# Editing an antibody Fv against a mycobacterial ESAT-6-like protein

Target, an ESAT-6-like protein from Mycobacterium: MKMGQVALSPEQAQQTLSNIEEQVRQVKSRQQDMRLRAEEMIQSSWHGGQARRFGEAMQAHDEDLTAVSNELDHVVAEARDKAKQIEQQAM

Starting Fv, numbered sequentially along each chain: VH: QVQLVQSGAEVKKPGASVKVSCKASGYTATFLGIHWVRQAPGQGLEWMGYITPLRGKTNYHQNFKDRVTMTRDTSISTAYMELSRLRSDDTAVYYCARLKIYAGGFGVLGPWGQGTTVTVSS VL: DIVMSQSPSSLSASVGDRVTITCKSSQSLLDSDDGDNFLAWYQQKPGKSPKLLIYWADELASGVPDRFSGSGSGTDFTLTISSLQPEDFATYYCQQFYGPPTFGQGTKLEIK

The predicted pose of the binder on its target:
């Protein structure tokens, strides 16, 4: 065993994957909630001179969250591959 | 990015109703606010109204207020537009579109659905 | 409703031409506090849904070629295509979003 490495059991690998997947679901859920609440507020009640700046800020935040969500999808895919590898080695 | 897929073409008789569906899919396939716009053959675009995403509040153009109902089913990310007491001049392509940018209660539209042709003939 | 009037109703032009299309609104679309104009331009090809080109009068939408530009303020607005391409054959609409959306009647651009 190399110094600083931790070997995961198949059970530990699956628990780690589950935790990662849950955190990614929570990030995506918060992004969705932000979009829905902002759109509801603006379409229901907001008028006046700040509309362009608010819309630009919301679009920028949305693009940032999408980029993070896409990166997290790559992390999940990599974790699934690792968990599969650990399961195959245990067989 | 969101994609909007609409139900298929309809042929109706005067006096009937039509209900067009618009299903959202994509990264955040959600029940975002949906605008409805129609286009009669060889004519321009006519805004009909919108429905908000969380509370389902509607704002209808006065020309349609007594005949149109806009609803949504958030569990399947689908919006509906129903137009009753159809007349021959309701023959048009009906589009759904989502709000592209925020600007008060109104804004620019995109993306758009592919359109649903409704033909009203006697 | 805010009435939007486009000119011309149609035009023919050759590839490489500079094309301008005008749009007039029945009331000002300018927010005097922020200087923003609540105007958008759309392109619609036959059998297709509209595609956003420009919003806030002069801001190019993502993925739109830079040969398209918008200008104007208040009640008078212009869409310009600096060097016409074969794929630009379409009908163009202006739209105000100061109030409940209304569209111009459209300008049909034919490529010779």
């Amino acid at each position: 065993m190399k110094m600083g490495q931790v070997a995961l059991s198949p059970e530990q690998a699956q628990q780690t994957l589950s935790n990662i997947e849950e955190q990614v679901r929570q990030v995506k859920s918060r992004q969705q909630d932000m979009r829905l609440r902002a759109e509801e507020m603006i379409q229901s009640s907001w008028h006046g001179g700040q509309a362009r700046r608010f819309g630009e800020a919301m679009q920028a935040h949305d693009e940032d969250l999408t980029a993070v969500s896409n990166e997290l999808d790559h992390v999940v895919a990599e974790a699934r591959d690792k968990a599969k590898q650990i399961e195959q080695q245990a067989m | 990015q969101v994609q909007l897929v609409q139900s298929g073409a309809e042929v109706k008789k005067p006096g009937a109703s039509v209900k067009v569906s618009c299903k959202a899919s994509g990264y955040t396939a959600t029940f975002l606010g949906i605008h409805w716009v129609r286009q009669a053959p060889g004519q321009g675009l006519e805004w009909m109204g919108y429905i908000t995403p969380l509370r389902g509040k509607t704002n209808y153009h006065q020309n349609f207020k007594d005949r149109v109902t806009m609803t949504r089913d958030t569990s399947i990310s689908t919006a509906y537009m129903e137009l009753s007491r159809l007349r021959s001049d309701d023959t048009a392509v009906y589009y759904c579109a989502r709000l592209k940018i925020y600007a008060g209660g109104f804004g620019v539209l995109g993306p758009w659905g592919q359109g649903t042709t409704v033909t009203v003939s006697s | 409703d805010i009435v939007m009037s486009q000119s011309p109703s149609s035009l023919s032009a050759s590839v490489g031409d500079r094309v301008t299309i005008t749009c007039k609104s029945s009331q000002s679309l300018l927010d005097s506090d922020d200087g923003d104009n609540f105007l958008a331009w759309y392109q619609q090809k036959p059998g297709k849904s509209p595609k956003l080109l420009i919003y806030w009068a002069d801001e190019l939408a993502s993925g739109v070629p830079d040969r398209f530009s918008g200008s104007g303020s208040g009640t008078d607005f212009t869409l310009t295509i600096s060097s016409l391409q074969p794929e630009d054959f379409a009908t163009y609409y202006c739209q105000q979003f100061y109030g409940p959306p209304t569209f111009g009647q459209g300008t049909k651009l034919e490529i010779k």

All structures and binding outcomes here are computed predictions, and none has been measured in an experiment.

Step 1. The edits are heavy-chain R55→Q + L99→I + light-chain D36→Y. The starting Fv cannot be placed reliably on the target, so the old contacts are unknown. The prediction: a better binder. Heavy-chain Q55 makes a backbone hydrogen bond to target E40, heavy-chain I99 rests against target Q43 and W46, and light-chain Y36 meets target R52. No single edit can be credited, and all three enter the template, the best design so far.

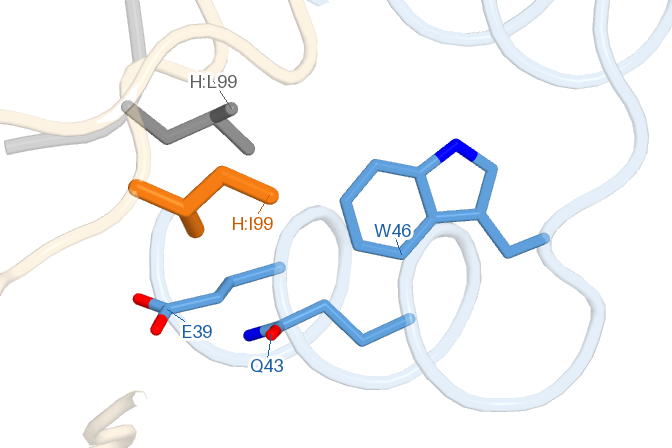
Heavy-chain L99→I, with the old side chain gray, the new one orange, and target E39, Q43 and W46 blue. Only one of the repeated predictions is pictured each time, with dashes for its possible hydrogen bonds; the text counts only contacts that most of the models share.

Step 2. Heavy-chain Y50→F + Y102→R + light-chain D34→G replaces, respectively, a hydrogen bond to the target Q43 backbone, a ring against target R35, M58, Q59 and D62, and a salt bridge to target R52. If you make these edits, predicted binding goes down. The Fv no longer has a reliable placement, so there are no new contacts to read. Disturbing three attachments together is probably too much. The template stays.

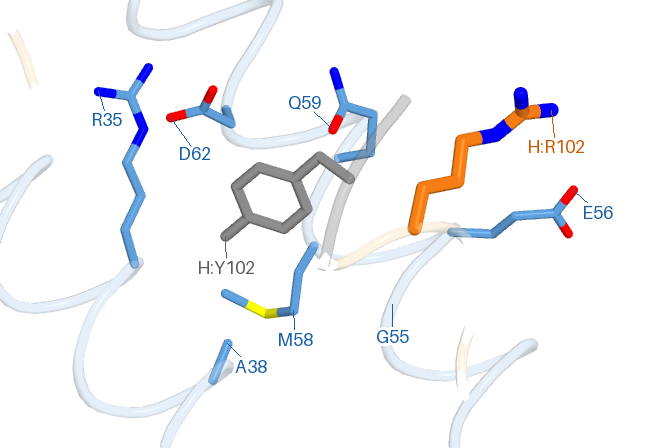
Heavy-chain Y102→R, shown with target R35, M58, Q59 and D62.

Step 3. The edits are heavy-chain P53→A + K57→R + light-chain G99→E. The proline lies against target L36, E39 and E40, the lysine grazes E40 and S44, and the glycine grazes W46. Given these edits, the Fv is predicted to bind better. Heavy-chain A53 makes a backbone hydrogen bond to target E39, and heavy-chain R57 forms a salt bridge with target E40, while light-chain E99 stays peripheral. Alanine has the backbone NH that proline lacks, and arginine pairs well with carboxylates, so either may contribute. This becomes the template.

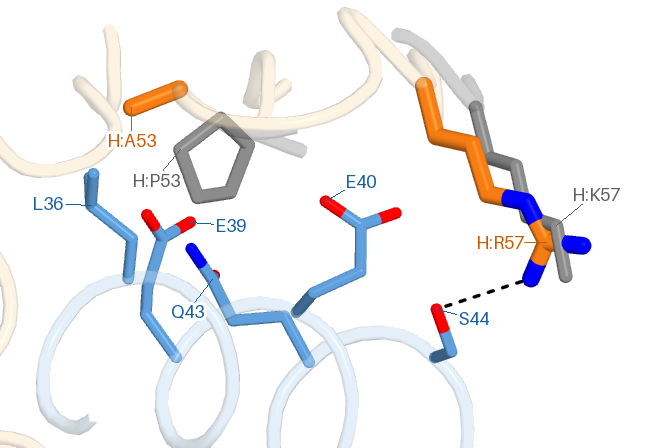
Heavy-chain P53→A + K57→R, with target L36, E39, E40 and S44.

Step 4. Next comes heavy-chain I101→L + F106→G + light-chain Y36→D. The isoleucine contacts target R35 and E39, the phenylalanine I42, W46 and A51, and the tyrosine R52. Predicted affinity improves. Heavy-chain L101 adds target A38, heavy-chain G106 only skims the surface, and the restored light-chain D36 forms a salt bridge with target R52. Charge pairing and relief of crowding are both plausible reasons, though this step cannot separate them. All three edits carry forward.

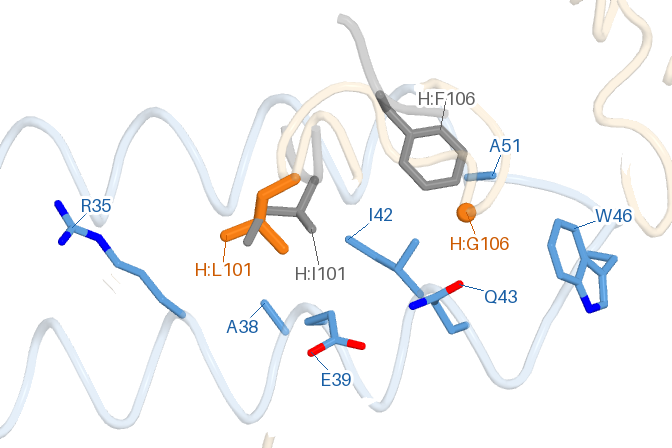
Heavy-chain I101→L + F106→G, with target R35, A38, I42 and W46.

Step 5. In heavy-chain I99→P + Y102→F + light-chain Y98→G, the outgoing isoleucine touches target E39 and Q43, the heavy-chain tyrosine M58, Q59 and D62, and the light-chain tyrosine H47. For this variant, modelled binding strength shrinks. Heavy-chain F102 spreads over more of the target, but P99 keeps only faint contact and light-chain G98 lets go of target H47. Those losses may outweigh any gain. The template is unchanged.

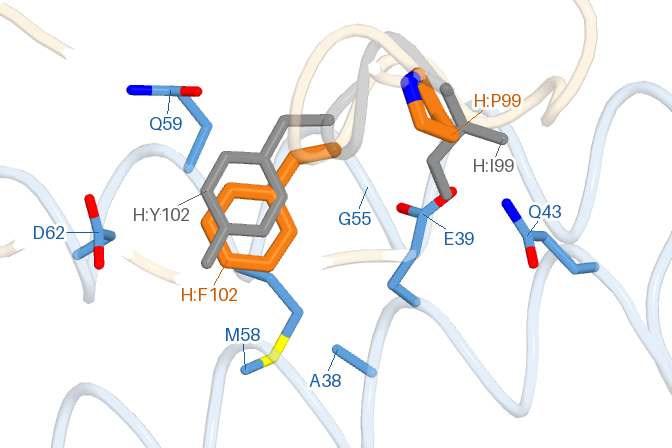
Heavy-chain I99→P + Y102→F, with target E39, Q43, M58 and D62.

Step 6. Heavy-chain L54→D replaces a leucine lying against target L36 and R37. Following this edit, the Fv is expected to bind about as tightly as the template. The aspartate still touches target L36 but sits close to the like-charged E40. New hydrogen bonds, from heavy-chain R57 to the target E40 backbone and heavy-chain Y102 to target D62, may offset the repulsion. The template keeps leucine.

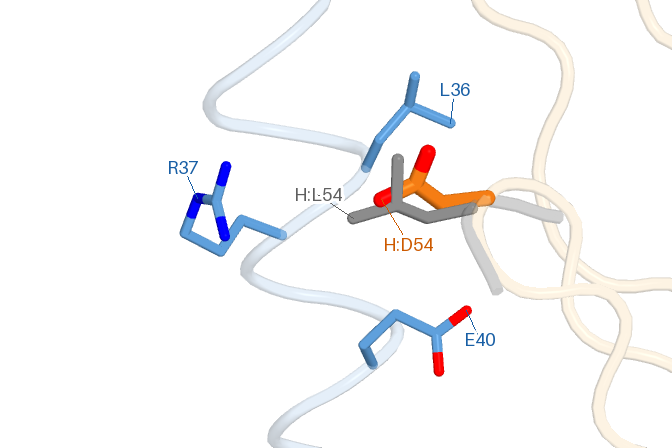
Heavy-chain L54→D beside target L36, R37 and E40.

Step 7. Light-chain D34→E lengthens an acid that touches target G49 and hydrogen-bonds to Q50. The prediction: essentially no change in binding. Glutamate reaches target R53 for a salt bridge and keeps one hydrogen bond to Q50, but loses the one to its backbone. This looks like an even trade, and aspartate stays.

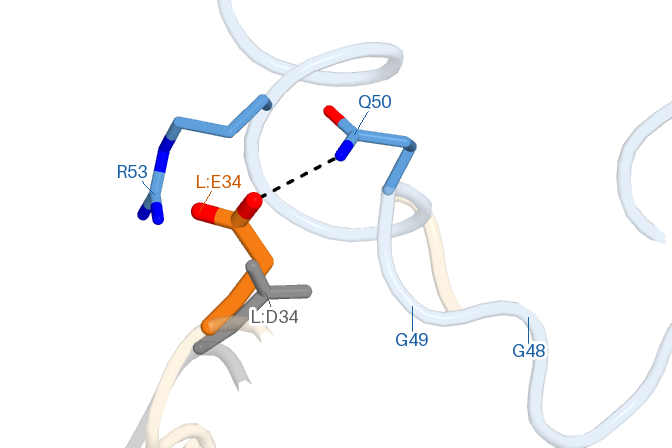
Light-chain D34→E beside target G49, Q50 and R53.

Step 8. The edits are heavy-chain L32→K + Q55→N + R57→L. The leucine touches target R35 and L36, the glutamine E40, and the arginine pairs with E40 while hydrogen-bonding to S44 and the Q43 backbone. If you make these edits, computed binding goes down. Asparagine adds a hydrogen bond to target E40, but the new lysine and leucine hardly reach the target. Losing the arginine's polar contacts and the packing of heavy-chain L32 is the likely cost. None is kept.

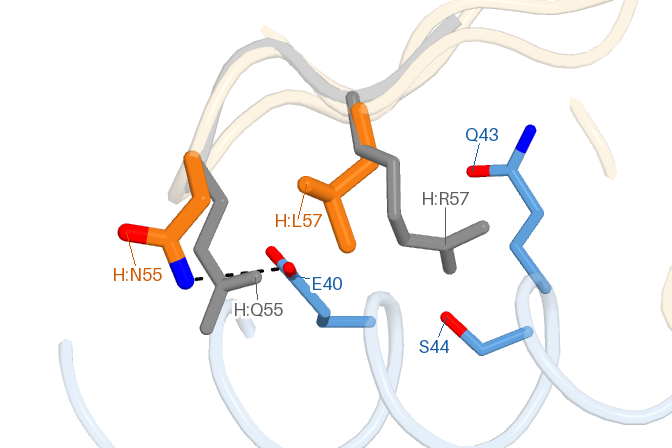
Heavy-chain Q55→N + R57→L, with target E40, Q43 and S44.

Step 9. Heavy-chain I51→L + L101→F + light-chain F38→M changes an isoleucine grazing target E39, a leucine against R35, A38 and E39, and a ring against H47. Given these edits, the Fv is predicted to bind far worse. Heavy-chain L51 remains marginal, heavy-chain F101 loses target A38, and light-chain M38 touches target H47 and G48. Heavy-chain Y50, T52 and R57 also lose contacts, suggesting a shift in CDR-H2, though the contacts do not fully explain so large a drop. The template stands.

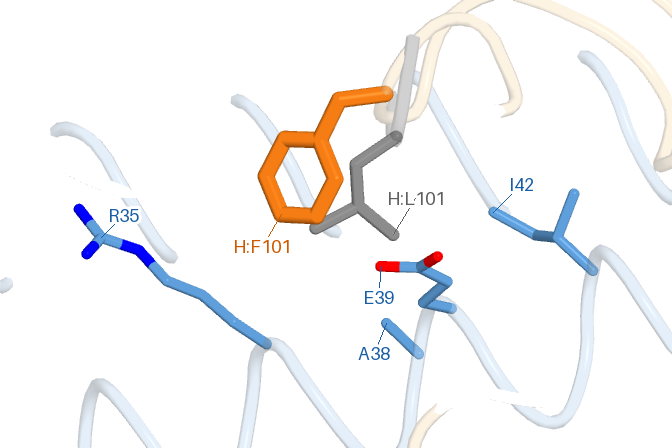
Heavy-chain L101→F, with target R35, A38, E39 and I42.

Step 10. Light-chain F38→Y adds a hydroxyl to the ring against target H47. Predicted affinity improves. Tyrosine keeps that contact and hydrogen-bonds to the target G48 backbone, while light-chain D33 and D34 gain contacts with target Q50. The hydroxyl probably helps by engaging exposed loop backbone without sacrificing aromatic packing. This is the new template.

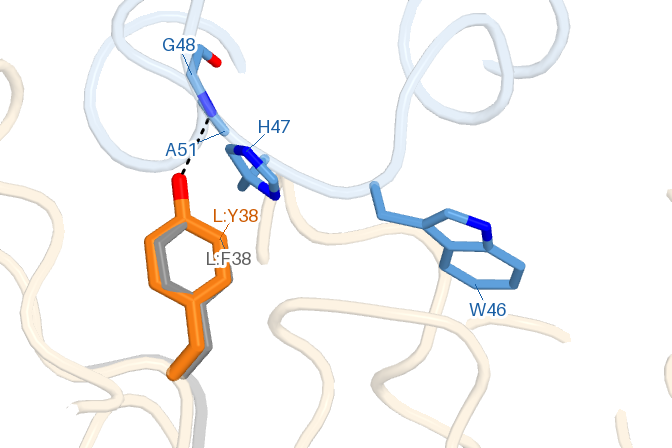
Light-chain F38→Y beside target W46, H47 and G48.

Step 11. In heavy-chain N59→F + Y102→S + light-chain P100→F, the asparagine grazes target W46 and the proline rests on it. The tyrosine covers target M58, Q59 and D62, hydrogen-bonding to the last. For this variant, predicted binding strength shrinks. Serine retains only target Q59, and each phenylalanine meets W46 much as its predecessor does. The missing tyrosine is a plausible cause, but it is not tested alone. The edits are dropped.

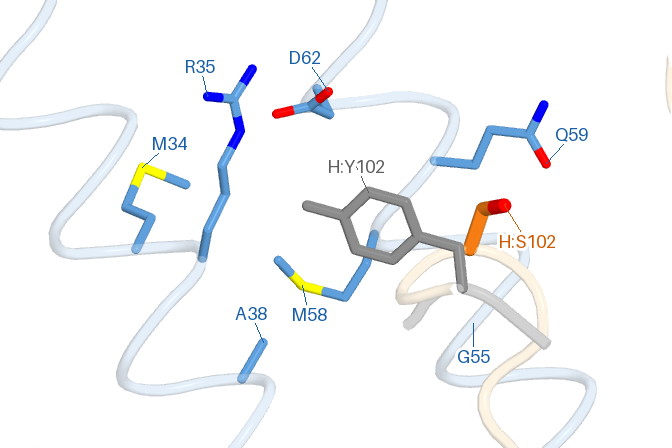
Heavy-chain Y102→S, with target M58, Q59 and D62.

Step 12. Heavy-chain G107→Y puts a large ring where glycine lightly brushes target W46. Following this edit, the Fv is expected to bind less tightly. The tyrosine only grazes target Q43, and heavy-chain H35 and W47 both lose target W46. The added bulk seems to disrupt the seat for that tryptophan, and the template keeps glycine.

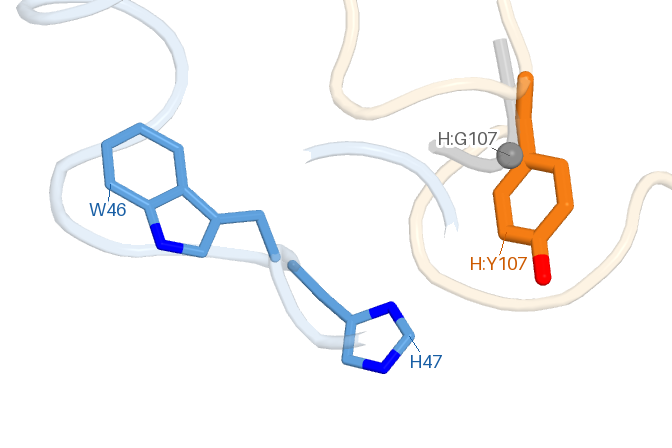
Heavy-chain G107→Y, with target W46 and H47.

Step 13. Next is heavy-chain F31→V + L101→Y + G105→V. The phenylalanine skims target L36, the leucine contacts R35, A38, E39 and I42, and the glycine skims I42. The prediction: a worse binder. Heavy-chain V31 settles against target L36, heavy-chain Y101 adds target M58, and the other valine makes only glancing contact. Heavy-chain T30 and L32 lose packing, however, so the edits may unseat CDR-H1. The template stays.

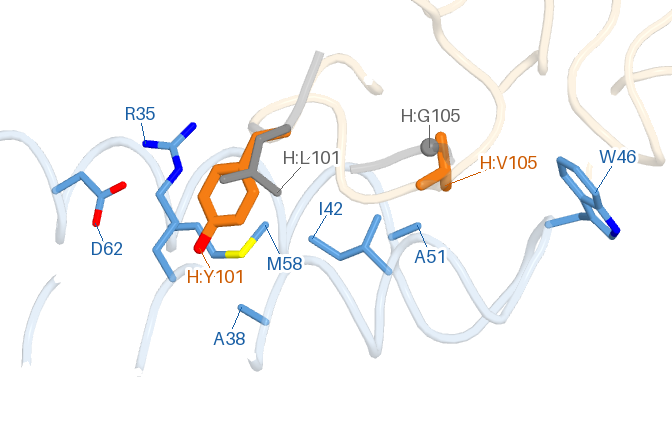
Heavy-chain L101→Y + G105→V, with target R35, I42, W46 and M58.

Step 14. Heavy-chain G106→F restores the starting residue where glycine skims target I42, Q43 and W46. If you make this edit, predicted binding goes down sharply. The ring now lies against target S45 rather than its earlier partners, and heavy-chain H35 and W47 again lose target W46. The current interface appears to have no room for it, which suggests that its removal contributes to the gain in step 4. Glycine remains.

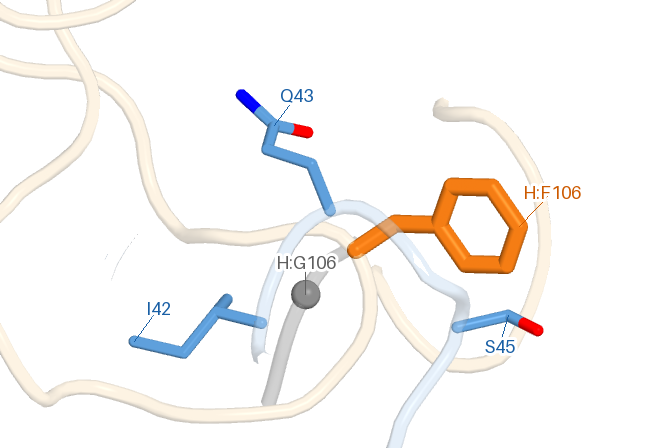
Heavy-chain G106→F, with target I42, Q43 and S45.

Step 15. Heavy-chain Q55→V replaces a residue that leans on target E40 and makes a backbone hydrogen bond to it. Given this edit, the Fv is expected to bind much as before. Valine keeps the packing without the hydrogen bond, so that bond probably contributes little here. The template retains glutamine.

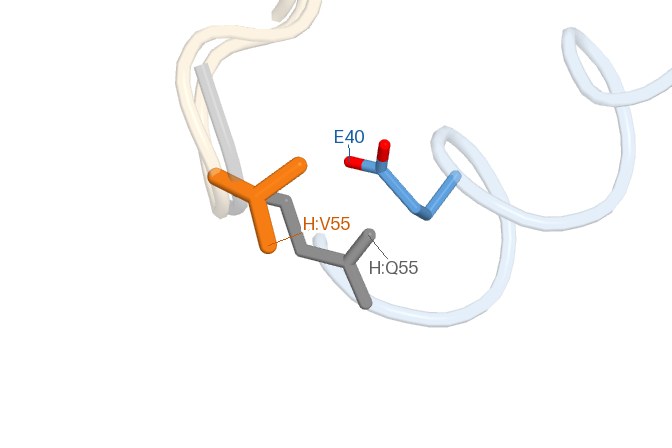
Heavy-chain Q55→V beside target E40.

Step 16. Heavy-chain G104→P changes a glycine in faint contact with target I42, A51 and G55. Predicted affinity worsens greatly. Proline presses on target A51, and heavy-chain G105 gains a backbone hydrogen bond with target I42. Meanwhile, heavy-chain L101 loses target A38 and E39, and light-chain W56 loses target A51. Proline's restricted backbone probably reshapes CDR-H3 and displaces its neighbours. The edit is not kept.

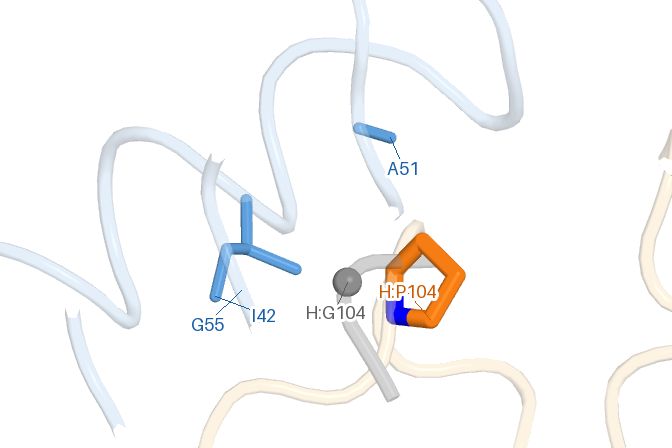
Heavy-chain G104→P, with target I42, A51 and G55.

The best design overall is the template from step 10, which differs from the start by heavy-chain P53→A + R55→Q + K57→R + L99→I + I101→L + F106→G + light-chain F38→Y + G99→E. It is predicted to bind far better than the starting Fv, with moderate confidence in the modelled interface.

Its sequence: VH: QVQLVQSGAEVKKPGASVKVSCKASGYTATFLGIHWVRQAPGQGLEWMGYITALQGRTNYHQNFKDRVTMTRDTSISTAYMELSRLRSDDTAVYYCARIKLYAGGGGVLGPWGQGTTVTVSS VL: DIVMSQSPSSLSASVGDRVTITCKSSQSLLDSDDGDNYLAWYQQKPGKSPKLLIYWADELASGVPDRFSGSGSGTDFTLTISSLQPEDFATYYCQQFYEPPTFGQGTKLEIK

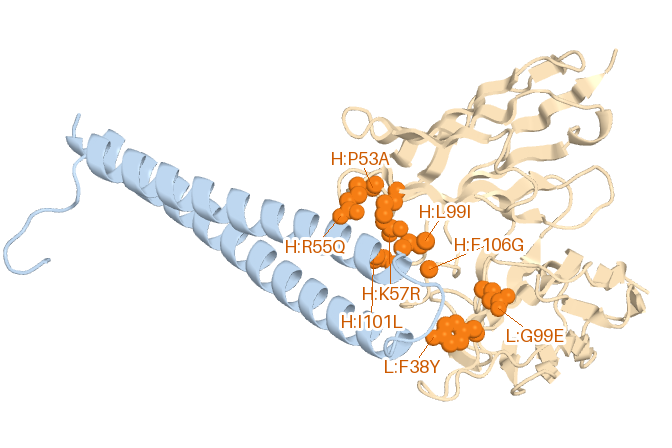
The final complex, with the target pale blue, the binder pale orange, and side chains that differ from the start as orange spheres.

Along the target helix from Q32 to Q43, the predictions favor aliphatic packing from heavy-chain L32, I99 and L101, surrounded by polar contacts from heavy-chain T30, H35, Y50, T52 and R57 and the backbones of G33 and A53. They also favor keeping heavy-chain Y102 against target M58, Q59 and D62. These preferences rest on modelled contacts and combined edits, so individual contributions remain uncertain.

Around the target loop, they favor cradling target W46 with heavy-chain H35, W47 and Y50 and light-chain P100 and P101. Light-chain Y38 and Y98 supply rings for target H47, with the Y38 hydroxyl supported by a single edit. Target R52 and R53 suit an acidic patch, formed by light-chain D36, D58 and E59.

Heavy-chain positions 54 and 55 and light-chain position 34 tolerate the single edits tried. Both variants with an aromatic at heavy-chain 101 fare worse, though each carries other edits. The predictions most clearly disfavor proline at heavy-chain 104 and large rings at 106 or 107, where glycine makes little contact but seems to let the surrounding residues fit.